# Side-chain choices in a minibinder against YpeB

The target is the uncharacterized protein YpeB from *Escherichia coli* O157:H7, possibly a single domain of it.

Target sequence: MEKEQLIEIANTIMPFGKYKGRRLIDLPEEYLLWFARKDEFPAGKLGELMQITLLIKTEGLTQLVQPLKRPL

Starting minibinder, 83 residues: SELEKLIKRVDEYGSKNRHLFENVTPENLDKIIKEGYKILSEFPVTDESFDVLAKLSQKSKSRADKLLYLIFAAAVLSVIENQ

Computed backbone of the complex, before any changes:
Amino acid sequence: MEKEQLIEIANTIMPFGKYKGRRLIDLPEEYLLWFARKDEFPAGKLGELMQITLLIKTEGLTQLVQPLKRPL
Amino acid sequence: SELEKLIKRVDEYGSKNRHLFENVTPENLDKIIKEGYKILSEFPVTDESFDVLAKLSQKSKSRADKLLYLIFAAAVLSVIENQ
Repeated sequence: MEKEQLIEIANTIMPFGKYKGRRLIDLPEEYLLWFARKDEFPAGKLGELMQITLLIKTEGLTQLVQPLKRPL
Repeated sequence: SELEKLIKRVDEYGSKNRHLFENVTPENLDKIIKEGYKILSEFPVTDESFDVLAKLSQKSKSRADKLLYLIFAAAVLSVIENQ
């Protein structure tokens, strides 16, 4: 896990879907699990960041990411 | 070095409080974060501090040690990014 990835999950905006416009770290865990179960995470960097986001949430570590949020 | 002193202090904290890292509840995490910031305030923290802690997390065999170093690495990052 790279420091840029932690900053990015706090500040990257979901570009489509039911939760378009939310920071990745604010996506519901069940929504991310839906992508995991179907093996349908987006290709490239967005999908990588969504998988890291799921890991942080399943470990119960979401609180660690909150201070990394920047104003939108 | 100051970095070595920081890592020793993190290791001491993890050893004395291992039970917190074996079951990371919201309450335990809140305690770890508050106490972690107090420890970090005693040392200069830099990108190197993050890199060493992140590497220690990756190398650790136990889940408790992985979480100890990951949590402190994230806390260091928070301090750096909010200075």

All structures and binding changes described here are computational predictions, not measurements.

## The site

The target presents a mostly helical, hydrophobic surface formed by Leu6, Ile7, Leu61, Leu64, Pro67 and Leu68. Its Glu2, Lys3, Glu59, Gln63 and Arg70 add charged and polar groups.

The starting binder covers this surface mainly with helix 4, through Leu70, Ile71, Ala74 and Leu77. Helix 2 contributes Leu29 and Ile33, and helix 3 contributes Phe50. Binder Asp47, Arg63 and Glu81 form salt bridges with target Lys3, Glu59 and Arg70, respectively.

Every mutation is in the binder. Each variant is built on and compared with the template, the best design so far, which is initially the starting sequence.

## Variant 1: p.Leu77Trp and p.Asn82Leu

Together, p.Leu77Trp and p.Asn82Leu are predicted to render the binder far less potent than the template at binding the target.

In the template, binder Leu77 sits among target Lys3, Leu6, Ile7 and Leu68, while binder Asn82 hydrogen-bonds to the backbone of target Pro67. The variant cannot be placed reliably on the target, so its contacts are unknown. Tryptophan may be too bulky, and a leucine side chain cannot make the hydrogen bond, but the two effects cannot be separated. Neither mutation is kept.

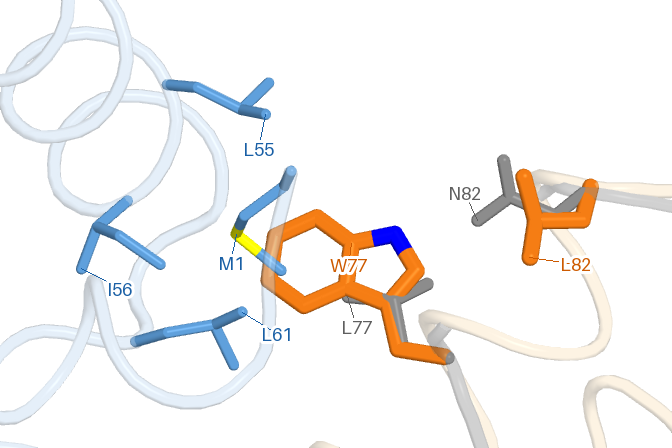
The p.Leu77Trp and p.Asn82Leu variant with the old binder overlaid on the new pose, showing old side chains in gray, new ones in orange and target Met1, Leu55, Ile56 and Leu61 in blue. The close-ups each come from a single predicted structure, whose polar contacts are dashed; the text follows the consensus of the predictions, so the two can differ.

## Variant 2: p.Ser78Trp

In the p.Ser78Trp variant, the binder's predicted hold on the target is weaker.

Binder Ser78, on helix 4, only grazes target Pro67 and Leu68. Tryptophan presses against both and against target Leu64, whose backbone it also hydrogen-bonds. However, binder Leu29, Ile33 and Glu81 lose their packing with target Leu61, Gln63 and Leu68, respectively, and binder Asp51 approaches the like-charged target Glu2. The large ring probably makes its local contacts at the expense of the wider fit. Serine stays.

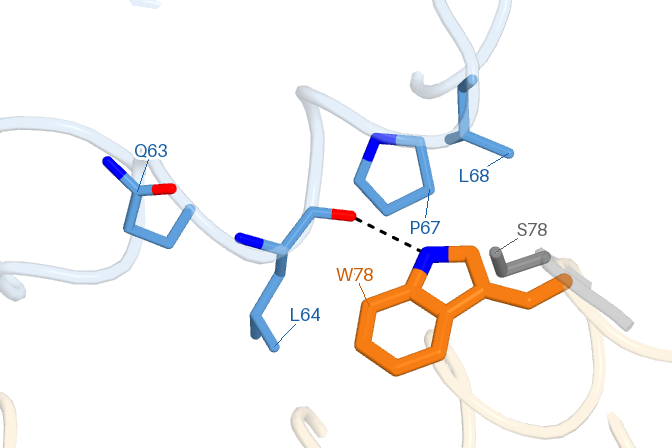
Mutation p.Ser78Trp with target Gln63, Leu64, Pro67 and Leu68.

## Variant 3: p.Glu81Met

The mutation p.Glu81Met leaves the modelled hold on the target about as it is in the template.

Like the glutamate it replaces on helix 4, methionine lies against target Ile7 and Leu68. The salt bridge to target Arg70 disappears, as does the hydrogen bond from binder Asn82 to target Pro67. Either these polar links contribute little or the more hydrophobic side chain compensates. The template is unchanged.

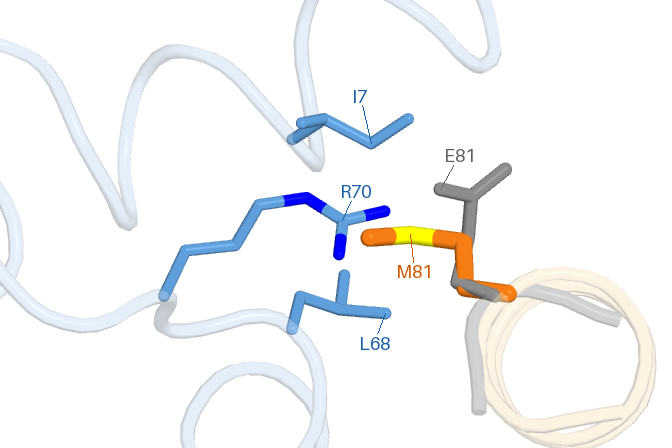
Mutation p.Glu81Met with target Ile7, Leu68 and Arg70.

## Variant 4: p.Asp30Ser and p.Ala75Leu

Introducing p.Asp30Ser and p.Ala75Leu is expected to raise binding to the target greatly.

On helix 2, binder residue 30 only brushes target Gln63, whether it is aspartate or serine. On helix 4, Ala75 has no stable target contact, whereas leucine reaches target Leu64. Added hydrophobic burial is a plausible explanation, although removing the aspartate's charge could also matter, and neither mutation is tested alone. Both enter the template.

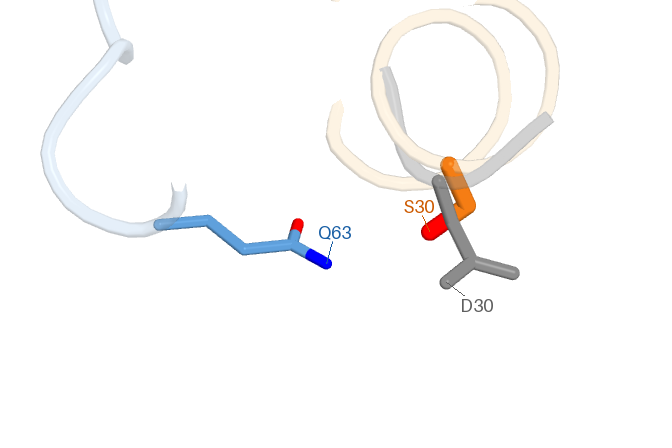
Mutation p.Asp30Ser with target Gln63.

## Variant 5: p.Tyr37Val and p.Glu81Gln

The pair p.Tyr37Val and p.Glu81Gln is predicted to make the binder much less potent than the new template.

Binder Tyr37, on helix 2, has a marginal contact with target Pro67 that valine lacks. Binder Gln81 still rests on target Ile7 and Leu68, but the salt bridge to target Arg70 and the hydrogen bond from binder Asn82 are gone. The same two losses are tolerated with p.Glu81Met, which casts suspicion on removing the tyrosine, perhaps a support for the binder's fold. A cost from glutamine is not excluded. Both mutations are dropped.

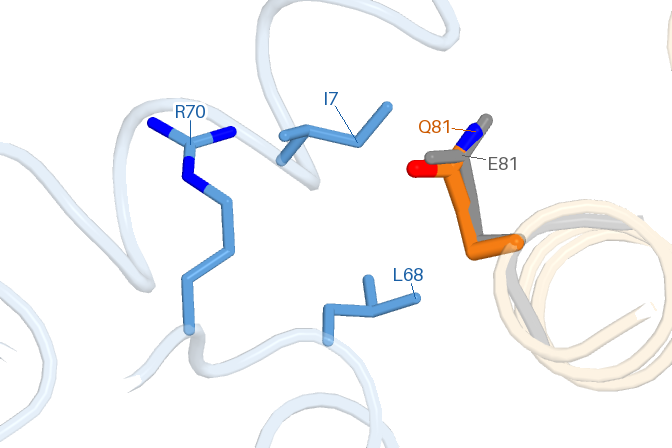
Mutation p.Glu81Gln with target Ile7, Leu68 and Arg70.

## Variant 6: p.Ile33Ala

In the p.Ile33Ala variant, the computed hold on the target is essentially unchanged.

Binder Ile33 packs against target Gln63 and Leu64 from helix 2. Alanine scarcely reaches the latter, and binder Leu75 loses its contact there too. Meanwhile, target Gln63 gains packing from binder Leu29 and a hydrogen bond from binder Ser30, so neighbouring residues may make up for the loss. The template keeps isoleucine.

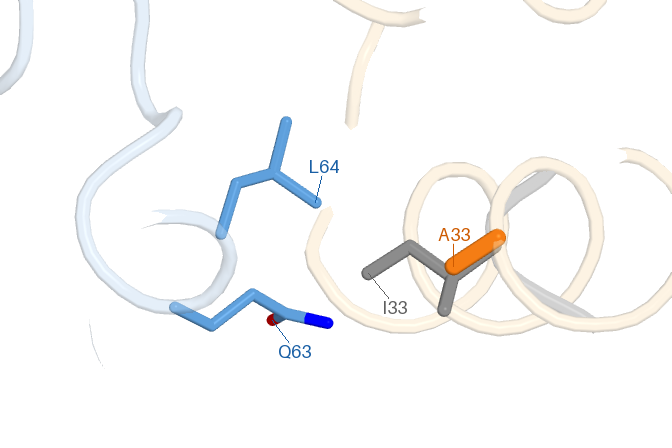
Mutation p.Ile33Ala with target Gln63 and Leu64.

## Variant 7: p.Ala74Val

The mutation p.Ala74Val leaves the predicted hold on the target tighter than the template's.

Binder Ala74, on helix 4, contacts target Leu64. Valine keeps that contact and also reaches target Leu6. Its two extra methyl groups probably fill space between these leucines, a good match of nonpolar surfaces. Val74 is carried forward.

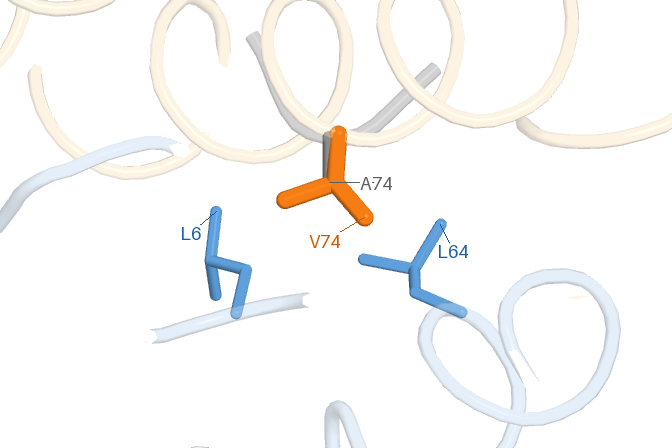
Mutation p.Ala74Val with target Leu6 and Leu64.

## Variant 8: p.Leu75Met

Introducing p.Leu75Met is expected to leave binding at about the same level.

Both side chains lie against target Leu64, and no other contact changes. Methionine is more flexible than leucine but similar in size and also nonpolar, which appears sufficient here. Leucine remains in the template.

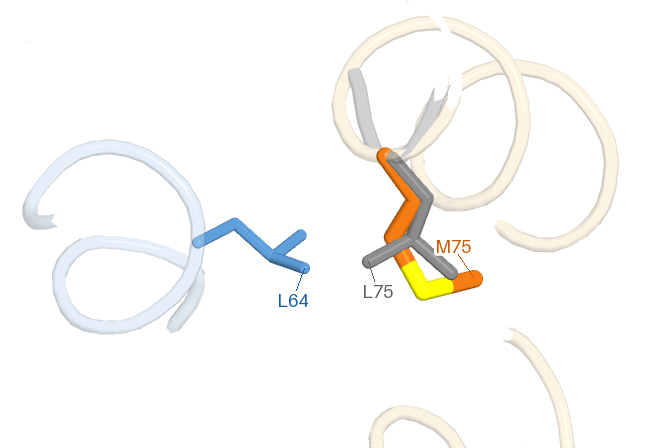
Mutation p.Leu75Met with target Leu64.

## Variant 9: p.Val24Met and p.Leu75Phe

As modelled, p.Val24Met and p.Leu75Phe may render the binder less potent than the template.

Binder Val24, in a loop, skims target Glu59 and Leu61, and methionine makes fuller contact with that leucine. Binder Phe75 still meets target Leu64. Yet binder Leu29 and Ile33 both lose target Leu64, and binder Leu70 loses target Leu61. The larger side chains may displace existing packing, though either mutation could be responsible. Neither is kept.

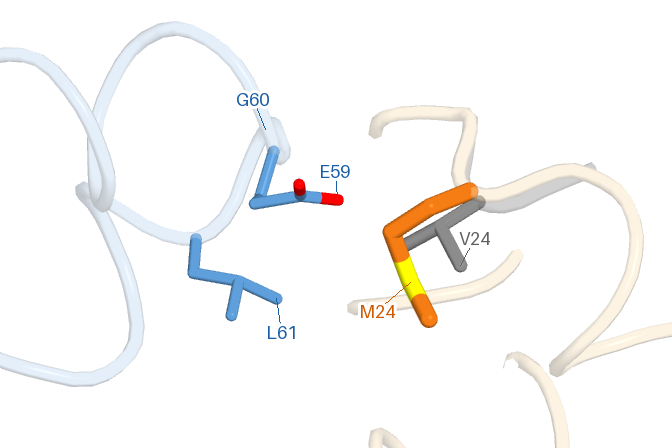
Mutation p.Val24Met with target Glu59, Gly60 and Leu61.

## Variant 10: p.Ser30Leu

In the p.Ser30Leu variant, the binder's predicted hold is about the same as the template's.

Leucine, like serine, makes only glancing contact with target Gln63. Elsewhere, a backbone hydrogen bond appears between binder Glu81 and target Arg70, without evident benefit. Binder position 30 seems too peripheral for added hydrophobic bulk to pay off, and serine stays.

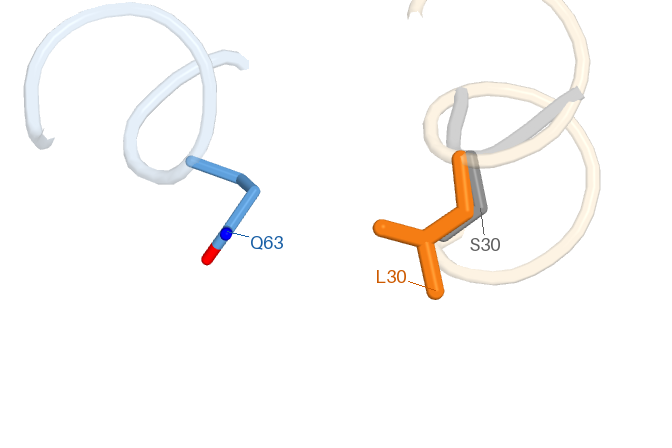
Mutation p.Ser30Leu with target Gln63.

## Variant 11: p.Leu77Phe

The mutation p.Leu77Phe leaves the computed hold on the target far looser than the template's.

Phenylalanine retains leucine's contacts with target Lys3, Ile7 and Leu68 but loses target Leu6. The salt bridge from binder Asp47 to target Lys3 breaks. On helix 2, binder Leu29 and Ile33 leave target Leu64, while binder Leu29 and Ser30 gain contacts with target Gln63.

These distant changes suggest that the rigid ring fits poorly and shifts the whole binder, which is consistent with the result for the variant containing p.Leu77Trp. Leucine is retained.

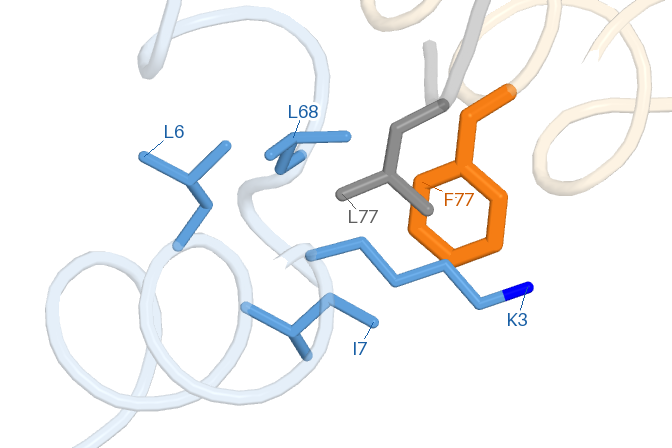
Mutation p.Leu77Phe with target Lys3, Leu6, Ile7 and Leu68.

## Variant 12: p.Arg63Tyr and p.Ser78Val

Introducing p.Arg63Tyr and p.Ser78Val, both on helix 4, is predicted to leave binding roughly as it is.

Binder Tyr63 replaces arginine's salt bridge to target Glu59 with a hydrogen bond and packing. Binder Val78 settles against target Pro67 and Leu68, which serine hardly reaches. In exchange, binder Leu29 loses target Leu64, binder Val74 loses target Leu6, and binder Glu81 loses its salt bridge to target Arg70. Gains and losses may cancel, and the template stands.

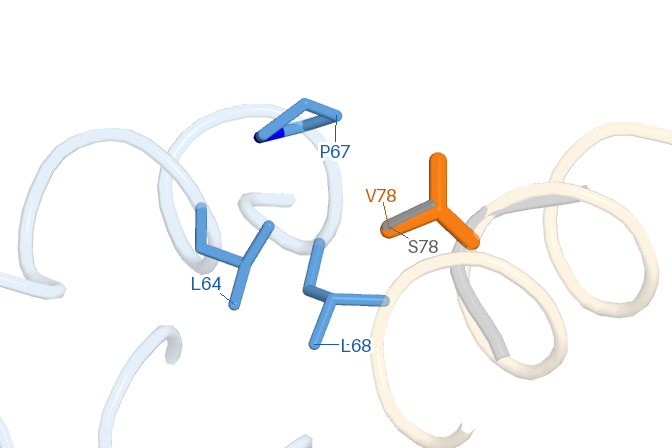
Mutation p.Ser78Val with target Leu64, Pro67 and Leu68.

## Variant 13: p.Ala54Met

The mutation p.Ala54Met is predicted to render the binder more potent than the template at binding the target.

Binder Ala54, on helix 3, has no persistent target contact, and methionine only just reaches target Met1 and Leu6. Such light contacts do not explain the gain well. Methionine might shield the edge of the hydrophobic patch or improve packing within the binder. It joins the template.

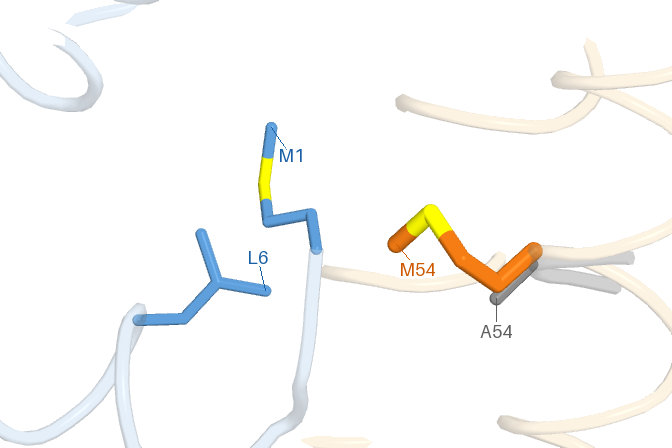
Mutation p.Ala54Met with target Met1 and Leu6.

## Variant 14: p.Ser78Ala

In the p.Ser78Ala variant, the modelled hold on the target is effectively unchanged.

Serine lightly touches target Leu64, Pro67 and Leu68, and alanine remains at the fringe of the last two. The hydroxyl group therefore seems dispensable. With no clear gain, the template keeps serine.

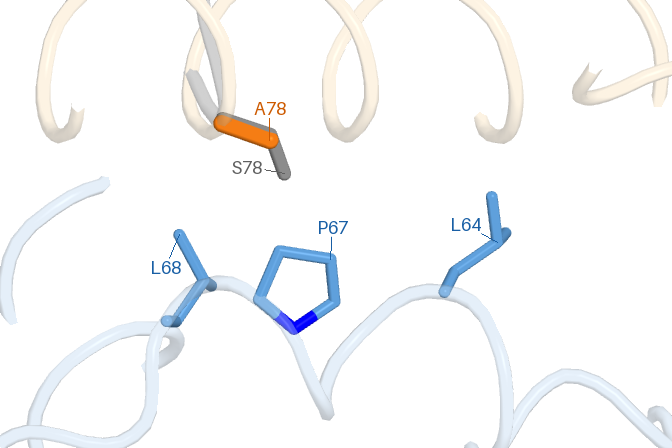
Mutation p.Ser78Ala with target Leu64, Pro67 and Leu68.

## Variant 15: p.Val79Thr

The mutation p.Val79Thr leaves the expected hold on the target much like the template's.

Neither residue at this helix 4 position makes a lasting target contact, although binder Asp47 gains packing against target Lys3. Threonine resembles valine in shape, and its added polarity is probably tolerated because it lies outside the interface. The mutation is not carried forward.

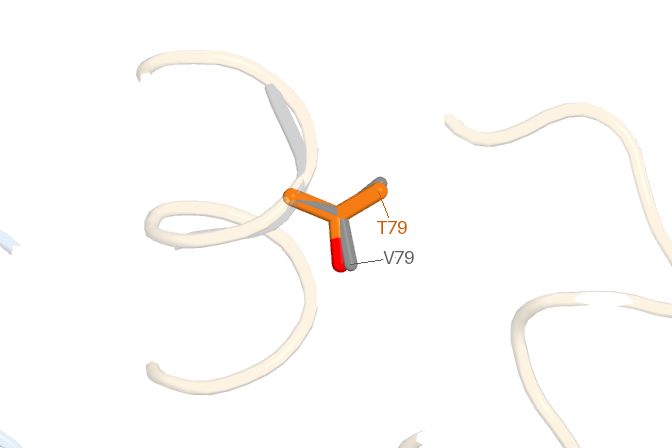
Mutation p.Val79Thr, with no target residue near enough to be drawn.

## Variant 16: p.Val24Asn

Introducing p.Val24Asn is predicted to leave binding intact, with no clear gain.

In the binder's loop, valine only skirts target Glu59, Gly60 and Leu61, whereas asparagine's amide hydrogen-bonds to the backbone of that glutamate. Binder Asp47 gains packing with target Lys3, but binder Leu67 and Val74 lose theirs with target Glu59 and Leu6, respectively. The new bond may merely offset these losses or replace a bond to water. Valine stays.

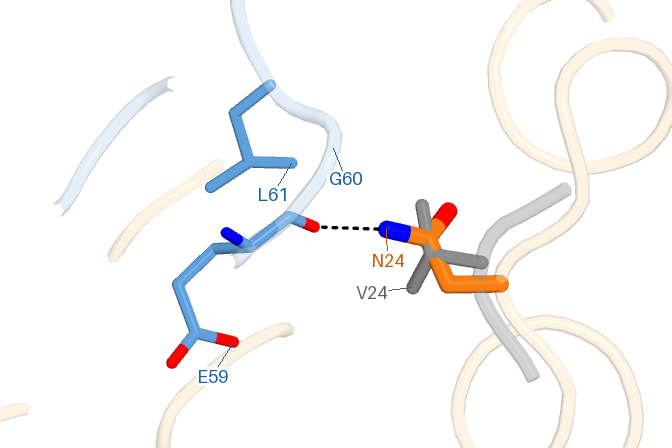
Mutation p.Val24Asn with target Glu59, Gly60 and Leu61.

## The resulting design

The best design carries p.Asp30Ser, p.Ala54Met, p.Ala74Val and p.Ala75Leu. It is predicted to bind far better than the starting design, and its interface is modelled with confidence.

Final sequence: SELEKLIKRVDEYGSKNRHLFENVTPENLSKIIKEGYKILSEFPVTDESFDVLMKLSQKSKSRADKLLYLIFAVLVLSVIENQ

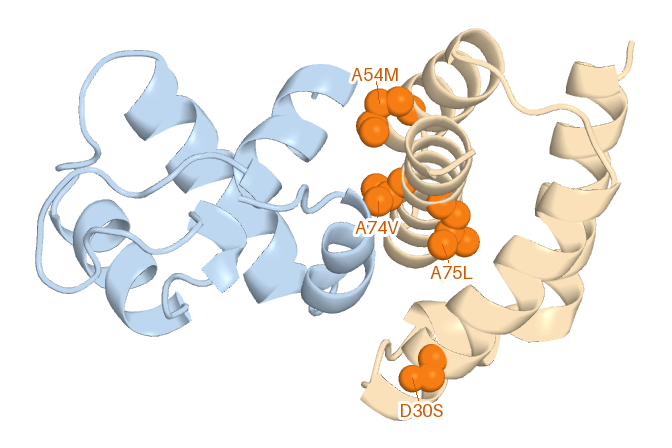
The whole final complex, with the target in pale blue, the binder in pale orange and side chains that differ from the start as orange spheres.

## What this target wants from a binder

The predictions favor medium-sized aliphatic side chains along helix 4. Binder Leu70 and Ile71 cover target Leu61, binder Val74 spans target Leu6 and Leu64, and leucine or methionine at binder position 75 adds packing on target Leu64. Binder position 77 favors leucine, which meets target Lys3, Leu6, Ile7 and Leu68 together. Binder Leu29, Ile33 and Phe50 extend this surface, although position 33 tolerates alanine, and methionine is preferred to alanine at position 54.

Around this core, binder Asp47 and Arg63 complement the charges of target Lys3 and Glu59, and binder Asn82 bonds to the backbone of target Pro67. Some polar contacts appear exchangeable, and the salt bridge to target Arg70 is absent from the final model. Binder positions 24, 30, 79 and 81 each accept a change in polarity with little predicted effect.

The predictions disfavor phenylalanine at binder position 77 and tryptophan at 78. Paired mutations also suggest caution, less conclusively, about tryptophan at 77, phenylalanine at 75 and removal of binder Tyr37. Overall, they favor adding nonpolar volume where there appears to be room, provided the existing packing on the target's leucines is preserved.